Mutants of a minibinder against the transcriptional regulator TrmB

The target was the transcriptional regulator TrmB from Methanomicrobiales.

Target sequence: MGPDTVVHLSDTDIEIIDILSDVGLKSGEARVLVVLFKGYDLTSRELERISDLRQPEVSIAINQLIKRSWVYVTSHITEKKGRPVKVYSLQRSIDEILDQIKGEIEGDYRRKIEVIERVRVMVREAKETE

Starting binder sequence: SEEEEKAEEDRIMENVQRHLKKFGITLSVDVYYEDGELEIEIYGFLDENGNEIELTLEELIEIHEYAKRELGDEKDPLSRELIEYLRELIEYKQ

Predicted starting complex, target first:
């Protein structure tokens, strides 16, 4: 079933988009992802309308989400002249996607801490060879 | 008619894709008529194997300058939409 044309982002959806952006997703990726979290299979045009993004922003976001294996593409016959169009759907459960985001954040944080420990060692070594 | 619309869609598509092929890419796009108006949906770019690719800022600028030079005088909506798509994408990556 195609989506209802009255699908829109709620205040809660906007808050989720903001949180995902704050923790590292690109804004467009977060917007498209949260739209798809609503459970509909959507065309590029529907994504543009619901997410309030311009076409290049949607295409970039979709391609990145496909690259992460969070979104996949199918084709459906539209009511308009029976033409197939690309339809985008979540490839992973919401929980799996959120777990992966969490894991990426944990890895990033661990790497940053390790950099500081390397600096500590480098400074100590530089002072020893003065 | 449907036949005339399909032939125009094919001509428009062929011209743009021929130019992009010089860069080893094709445009991932749907071109179709809806209610007598030509609709264009650009999805991105594909490599020679049909895989989606992300172009670097430098590649986008080069292709955009080429498209403005070689397609800028074309009256067809796809050439115009491609040039605008490239401009917006360059702005996004800057």
């Amino acid at each position: 079933m195609g989506p209802d044309t009255v699908v829109h982002l709620s205040d809660t959806d906007i808050e989720i988009i903001d949180i995902l952006s704050d923790v590292g997703l690109k804004s467009g990726e977060a917007r498209v992802l949260v739209v798809l979290f609503k459970g509909y299979d959507l065309t590029s045009r529907e994504l543009e309308r619901i997410s309030d993004l311009r076409q290049p922003e949607v295409s970039i976001a979709i391609n990145q989400l496909i690259k992460r294996s969070w979104v996949y593409v199918t084709s459906h016959i539209t009511e308009k002249k029976g033409r197939p169009v690309k339809v985008y759907s979540l490839q992973r459960s919401i929980d799996e996607i959120l777990d992966q985001i969490k894991g990426e954040i944990e890895g990033d944080y661990r790497r940053k801490i390790e950099v500081i420990e390397r600096v500590r060692v480098m400074v100590r070594e530089a002072k020893e060879t003065e | 008619s449907e036949e005339e619309e399909k032939a125009e869609e094919d001509r428009i598509m062929e011209n743009v894709q021929r130019h992009l092929k010089k860069f080893g890419i094709t445009l991932s796009v749907d071109v179709y008529y809806e209610d007598g108006e030509l609709e264009i949906e650009i999805y991105g770019f594909l490599d020679e194997n049909g895989n989606e690719i992300e172009l670097t800022l430098e590649e986008l600028i080069e292709i955009h300058e080429y498209a403005k030079r070689e397609l800028g005088d074309e009256k067809d909506p796809l050439s115009r939409e491609l040039i605008e798509y490239l401009r917006e994408l360059i702005e996004y990556k800057q």

All structures and effects reported here were predicted by computation, and none was measured.

The first mutant carried E5->R in helix 1 of the binder, where the glutamate formed a salt bridge with target K81. It ranked about the same as the starting sequence, which remained the working design. The arginine made no stable contact with the target, suggesting that the bridge had contributed little.

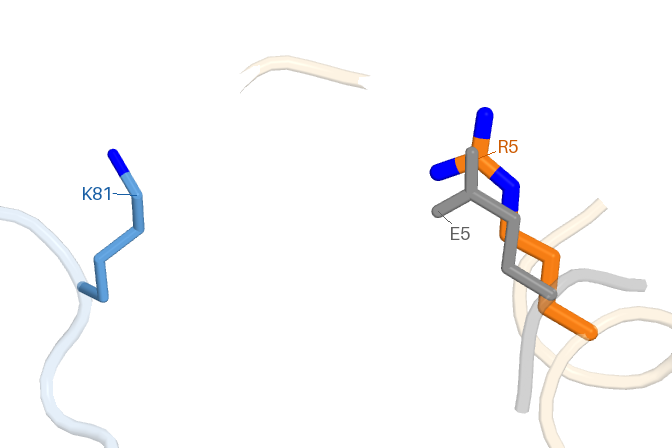
Binder E5->R near target K81, with the old side chain in gray, the new one in orange and target residues in blue. The close-ups each come from a single predicted structure, whose polar contacts are dashed; some don't hold up in repeat predictions, and the text doesn't count them.

In helix 3, Y92->R replaced a tyrosine that lay against target E57 and I60. Predicted affinity was essentially unchanged, and the tyrosine was retained. The arginine contacted target K26 and I60 and paired with E29, while hydrogen bonds elsewhere rearranged. Its long side chain may have substituted for the ring.

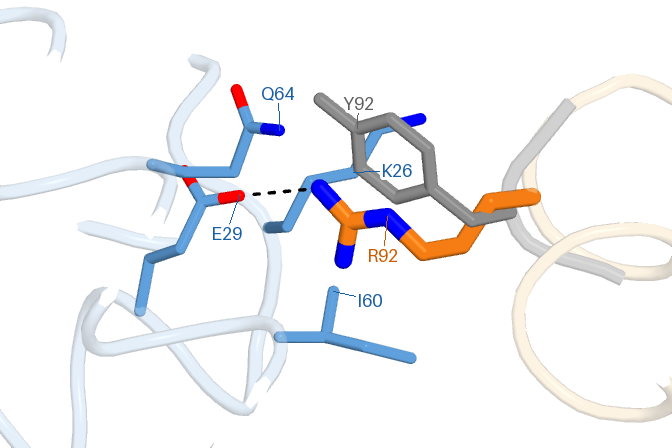
Binder Y92->R among target K26, E29, I60 and Q64, with the old binder superimposed on the new pose.

Y85->F and Y92->S were combined in helix 3. Binder Y85 had contacted target Q55 and P56 and hydrogen-bonded to S59, while Y92 had covered target E57 and I60. The mutant ranked worse and was dropped. It could not be placed reliably on the target, so its contacts were uncertain. Losing the hydroxyl at 85, the bulk at 92 or both may have been responsible.

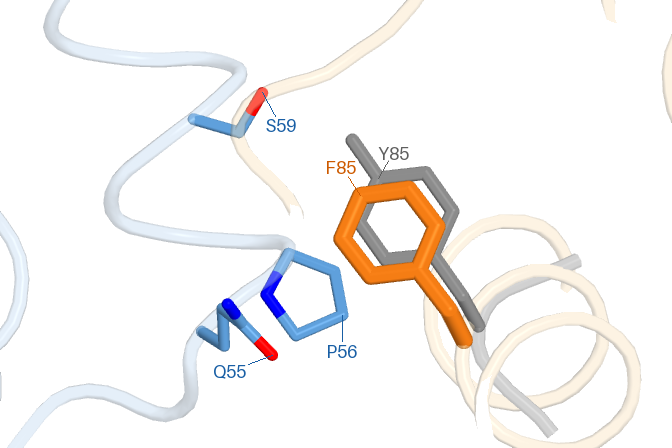
Binder Y85->F with target Q55, P56 and S59.

The mutation E39->Y altered a strand 2 glutamate that only grazed target R45. Predicted affinity was far higher, and this mutant became the working design. The tyrosine rested against R45, plausibly because an aromatic ring offers a broad surface to arginine's flat, charged group. The binder also shifted, gaining a backbone hydrogen bond from I42 to target S59 and a salt bridge from E54 to target K67, while losing hydrogen bonds from I40 to target R45 and from Y85 to target S59. Part of the benefit may have come from this repositioning.

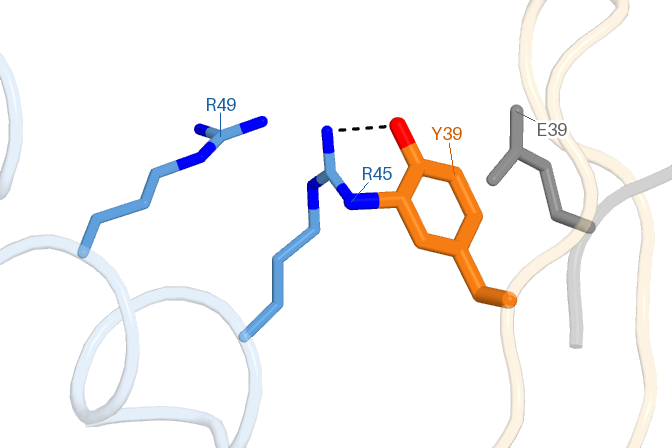
Binder E39->Y beside target R45 and R49.

The next mutant paired E88->S with Y92->W. Binder E88 had bridged to target R54 and touched P56, but sat near the like-charged E57. Binder Y92 had by now settled against target K26, I60 and Q64 and hydrogen-bonded to E29. The pair was predicted to be tolerated but was not adopted. Serine scarcely reached the target, and tryptophan covered the same residues as tyrosine without the bond to E29. Relief of repulsion may have offset the lost contacts.

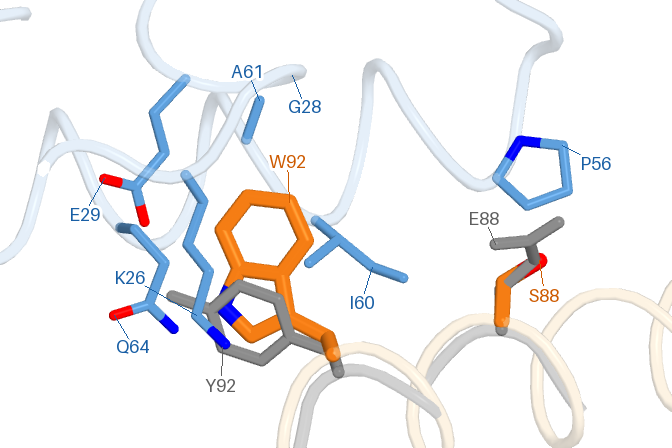
Binder E88->S and Y92->W with target residues including K26, E29, P56, I60 and Q64.

Y85->W and E88->M changed two neighbors of target P56, the second also a salt-bridge partner of target R54. The ranking hardly moved, and the working design stood. Tryptophan stayed on P56 and hydrogen-bonded to target S59, and methionine lay against target P56 and E57. These gains possibly balanced the loss of the bridge and of a contact between binder E81 and target P56.

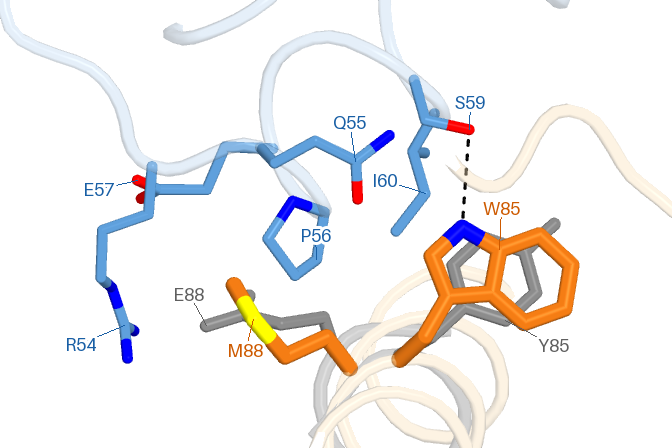
Binder Y85->W and E88->M with target R54, Q55, P56, E57, S59 and I60.

Another mutant joined E9->F, at a helix 1 residue paired with target R83, to Y85->H, at the ring on target P56. It was expected to leave affinity about the same and was set aside. Phenylalanine found no lasting contact, but binder D30 took over the bridge to R83 and histidine remained on P56, which may have preserved both roles.

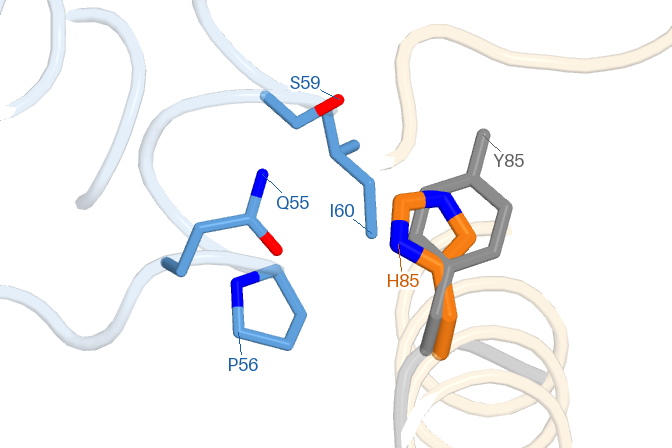
Binder Y85->H near target Q55, P56, S59 and I60.

I40->G in strand 2 was tested with E81->N in helix 3. The isoleucine had only brushed target Q55, and the glutamate had leaned on target P56. The combination was predicted to strengthen binding, and both mutations entered the working design. The new residues made much the same contacts as the old ones, while binder E88 moved from target P56 toward E57. The contacts did not explain the gain, and neither mutation could be credited alone.

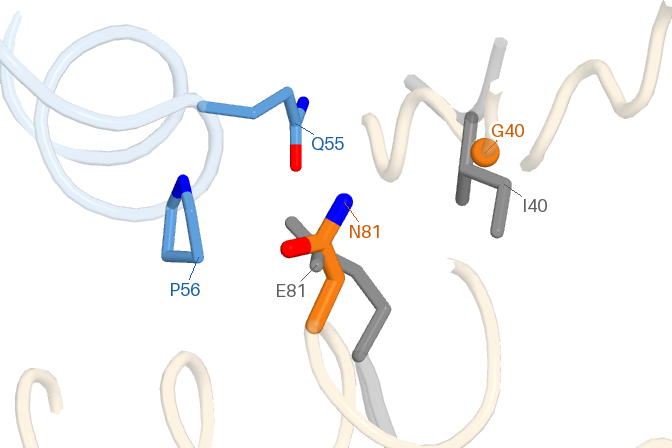
Binder I40->G and E81->N with target Q55 and P56.

V29->A, at a strand 1 position with no stable target contact, accompanied E88->L, where the glutamate bridged to target R54 and lay against E57 and I60. This mutant ranked better and became the working design. Alanine stayed out of contact, whereas leucine fitted against target P56, E57 and I60. Binder Y32 also gained contact with target R45, and Y85 with target S59. Leucine plausibly suited the nonpolar proline and isoleucine and avoided repelling E57. However, mutants with serine or methionine at 88 had also removed the charge without a gain, so leucine's shape, V29->A or the changed background may have mattered.

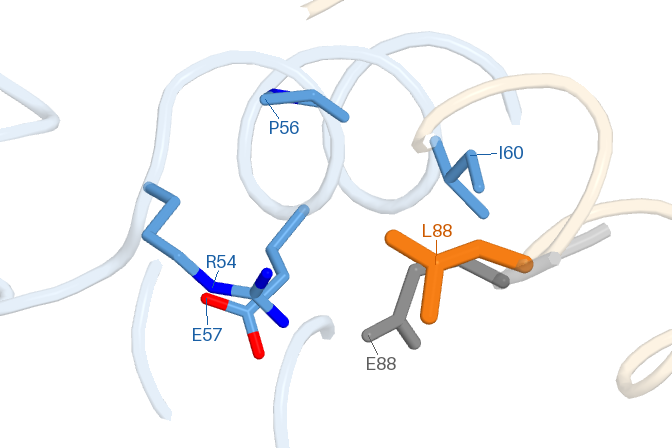
Binder E88->L among target R54, P56, E57 and I60.

In strand 1, E34->R reversed the charge of a residue that formed a salt bridge with target R45. The mutation was predicted to be damaging, and the glutamate was kept. The new arginine sat close to R45, so repulsion had probably replaced attraction.

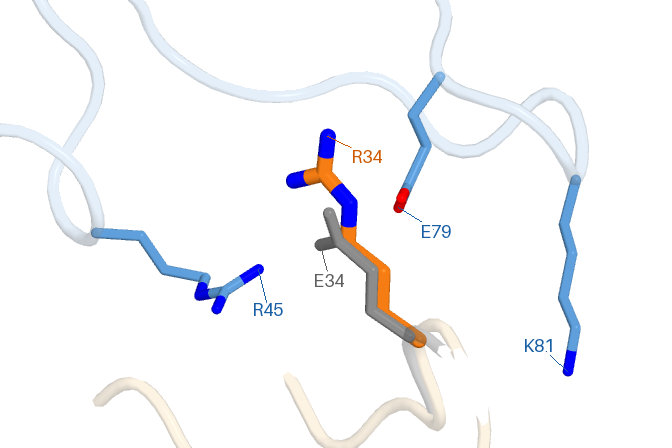
Binder E34->R with target R45, E79 and K81.

Y33->V and G40->Q changed a strand 1 tyrosine with no persistent target contact and a glycine at the fringe of target Q55. Predicted affinity was lower, and neither mutation was carried forward. Valine skimmed target K81, and glutamine hydrogen-bonded to Q55. Binder E41 gained contacts with target S44 and Y88, but target R45 lost its contact with binder Y32 and its hydrogen bond with binder Y39. Disturbance around R45, from either mutation, may have outweighed the additions.

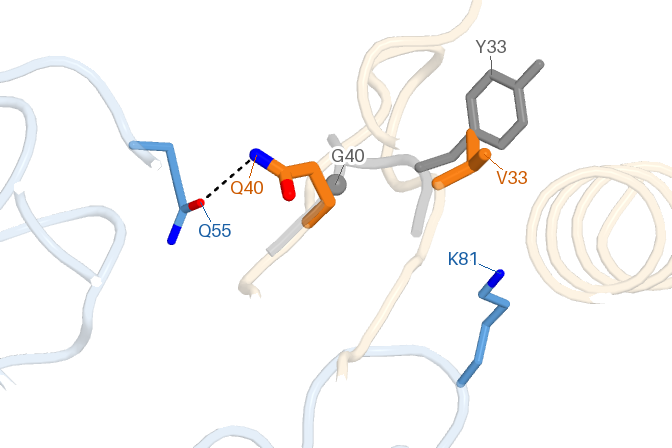
Binder Y33->V and G40->Q with target Q55 and K81.

D10->K, at a helix 1 site that did not engage the target, was combined with D30->E, where the aspartate lightly touched target R83 and P84. The mutant ranked level with the working design and was not kept. Lysine made no stable contact, and the longer glutamate formed a salt bridge with R83. Such pairs compete with water, which might explain the lack of benefit.

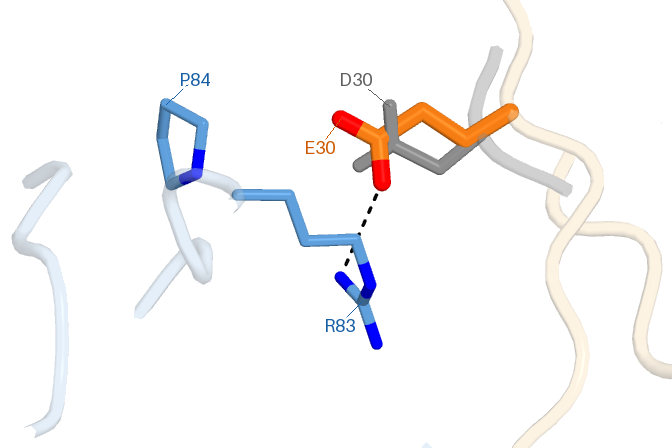
Binder D30->E beside target R83 and P84.

In helix 3, E84->D shortened a residue that bridged to target R54 and touched P56, while Y92->F removed the hydroxyl bonded to target E29. Together they were predicted to be tolerated, and the working design was unchanged. Aspartate kept the bridge, and phenylalanine still covered target K26, I60 and Q64, implying that the hydroxyl was dispensable.

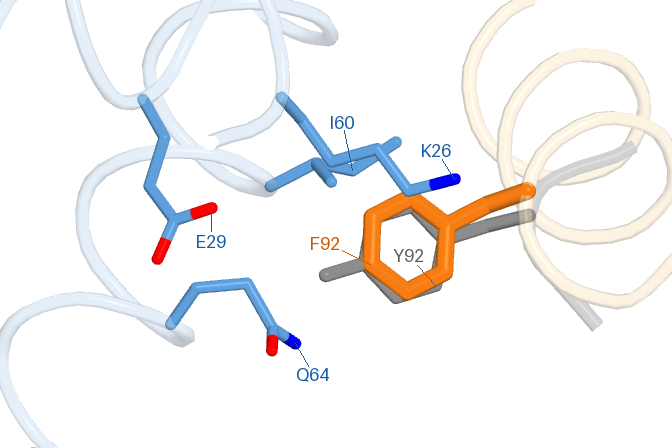
Binder Y92->F among target K26, E29, I60 and Q64.

E84->D, at the partner of target R54, was also tried with G40->A, at the glycine bordering target Q55. Predicted affinity stayed about the same, and the pair was left out. Aspartate again held the bridge, and alanine made only marginal contact with Q55. There appeared to be room for a methyl group at 40, although binder Y32 lost contact with target R45, as did Y85 with target S59.

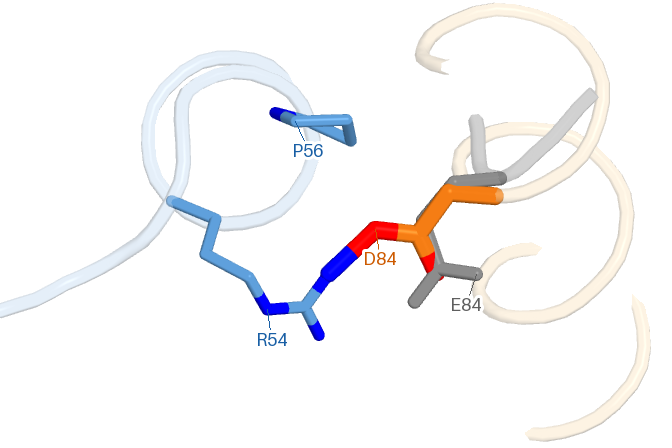
Binder E84->D with target R54 and P56.

H19->R changed a helix 1 residue lacking stable target contact, and E54->D shortened the loop residue paired with target K67. This double mutant ranked neither better nor worse and was not adopted. Arginine did not engage the target and aspartate maintained the salt bridge, so either acid seemed adequate in the loop.

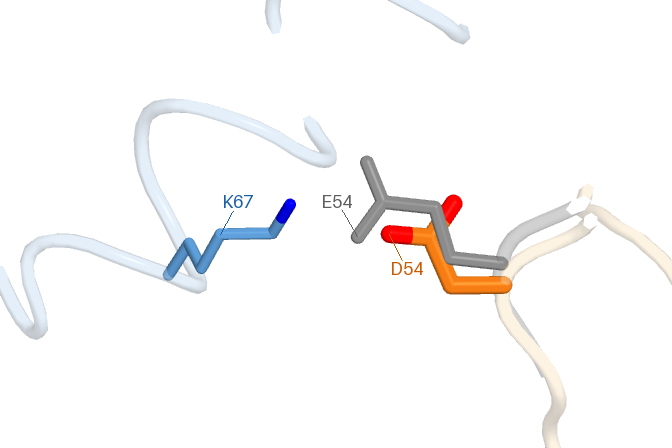
Binder E54->D beside target K67.

L89->M, at a leucine resting on target I60, was combined with E84->D, at the glutamate bridging to target R54. The mutations were predicted to be neutral and were not retained. Methionine kept the I60 contact and aspartate the bridge, consistent with each having conserved the chemistry of its position.

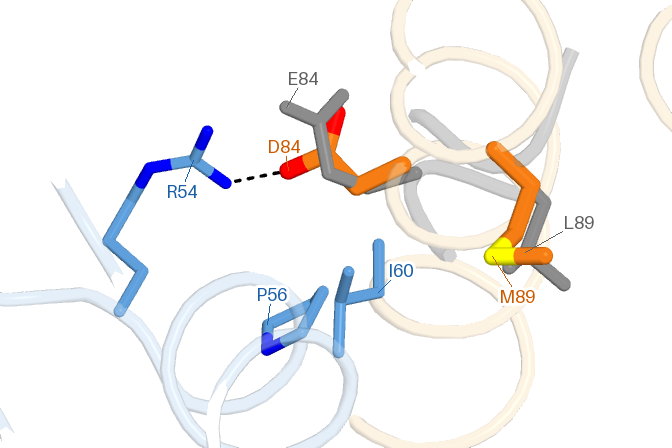
Binder E84->D and L89->M with target R54, P56 and I60.

I42->G removed the side chain of a strand 2 residue whose backbone hydrogen-bonded to target Q55 and S59. The mutation was expected to reduce affinity, and the isoleucine stayed. Glycine lost those bonds, and neighboring binder Y43 left target K86 while picking up Q55 and S59. Although the bonds involved the backbone, a branched side chain favors an extended strand and had probably held it in position.

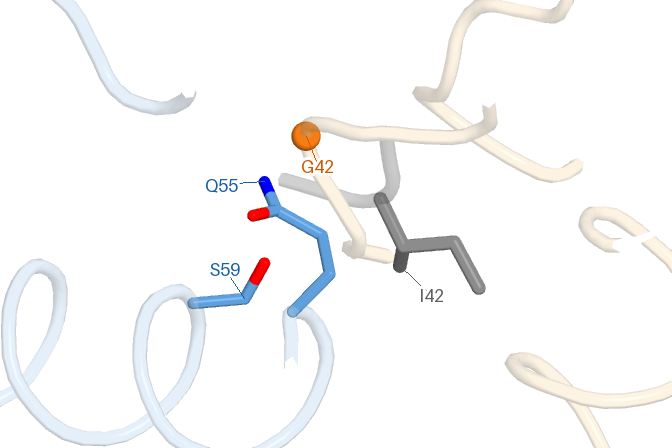
Binder I42->G with target Q55 and S59.

I42->V, at the same partner of target Q55 and S59, was paired with Y43->L, where the tyrosine touched target K86 and made a backbone hydrogen bond to N63. The mutant ranked about the same as the working design, which was kept. All of these contacts survived. Valine branches near the backbone as isoleucine does and presumably supported the strand similarly, while the ring at 43 appeared unnecessary.

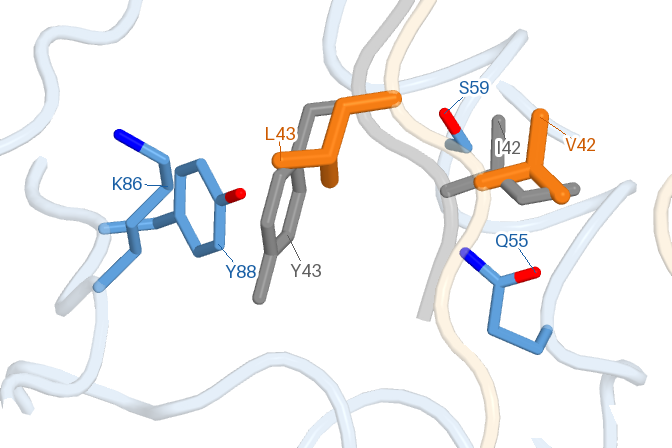
Binder I42->V and Y43->L with target Q55, S59, K86 and Y88.

The best design overall carried V29->A, E39->Y, I40->G, E81->N and E88->L. It ranked far better than the starting binder, and its interface was predicted with confidence.

Final binder sequence: SEEEEKAEEDRIMENVQRHLKKFGITLSADVYYEDGELYGEIYGFLDENGNEIELTLEELIEIHEYAKRELGDEKDPLSRNLIEYLRLLIEYKQ

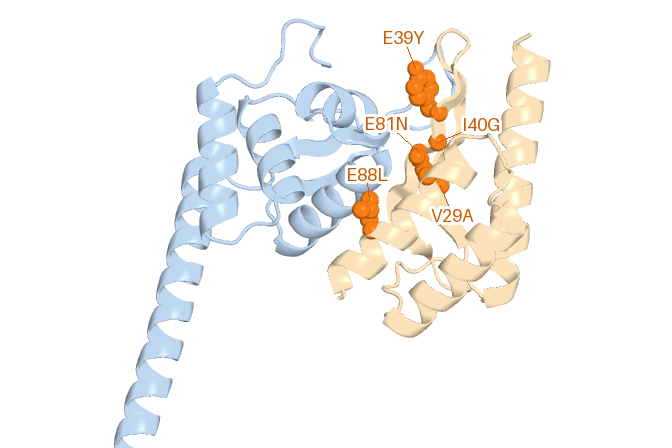
The final complex, with the target in pale blue, the binder in pale orange and side chains that differ from the start as orange spheres.

The predictions favored a binder that met target R45 with a tyrosine at 39, the clearest gain from a single mutation, supported by Y32 and an acid at 34. They also favored a branched residue at 42, isoleucine or valine, with the backbone at 42 and 43 bonded to target Q55, S59 and N63. Tyrosine or leucine served at 43. Glycine or alanine suited 40, although its effect was never isolated, nor were those of A29, N81 and L88.

Along helix 3, the favored design covered target P56 and I60 with largely nonpolar side chains: a ring at 85, leucine at 88, leucine or methionine at 89, and a large residue at 92. Either acid at binder 84 and 54 could pair with target R54 and K67, respectively, whereas salt bridges to target K81 and R83 seemed to matter little. The predictions argued against a positive charge at 34 and glycine at 42, and against the combinations of Y85->F with Y92->S and Y33->V with G40->Q.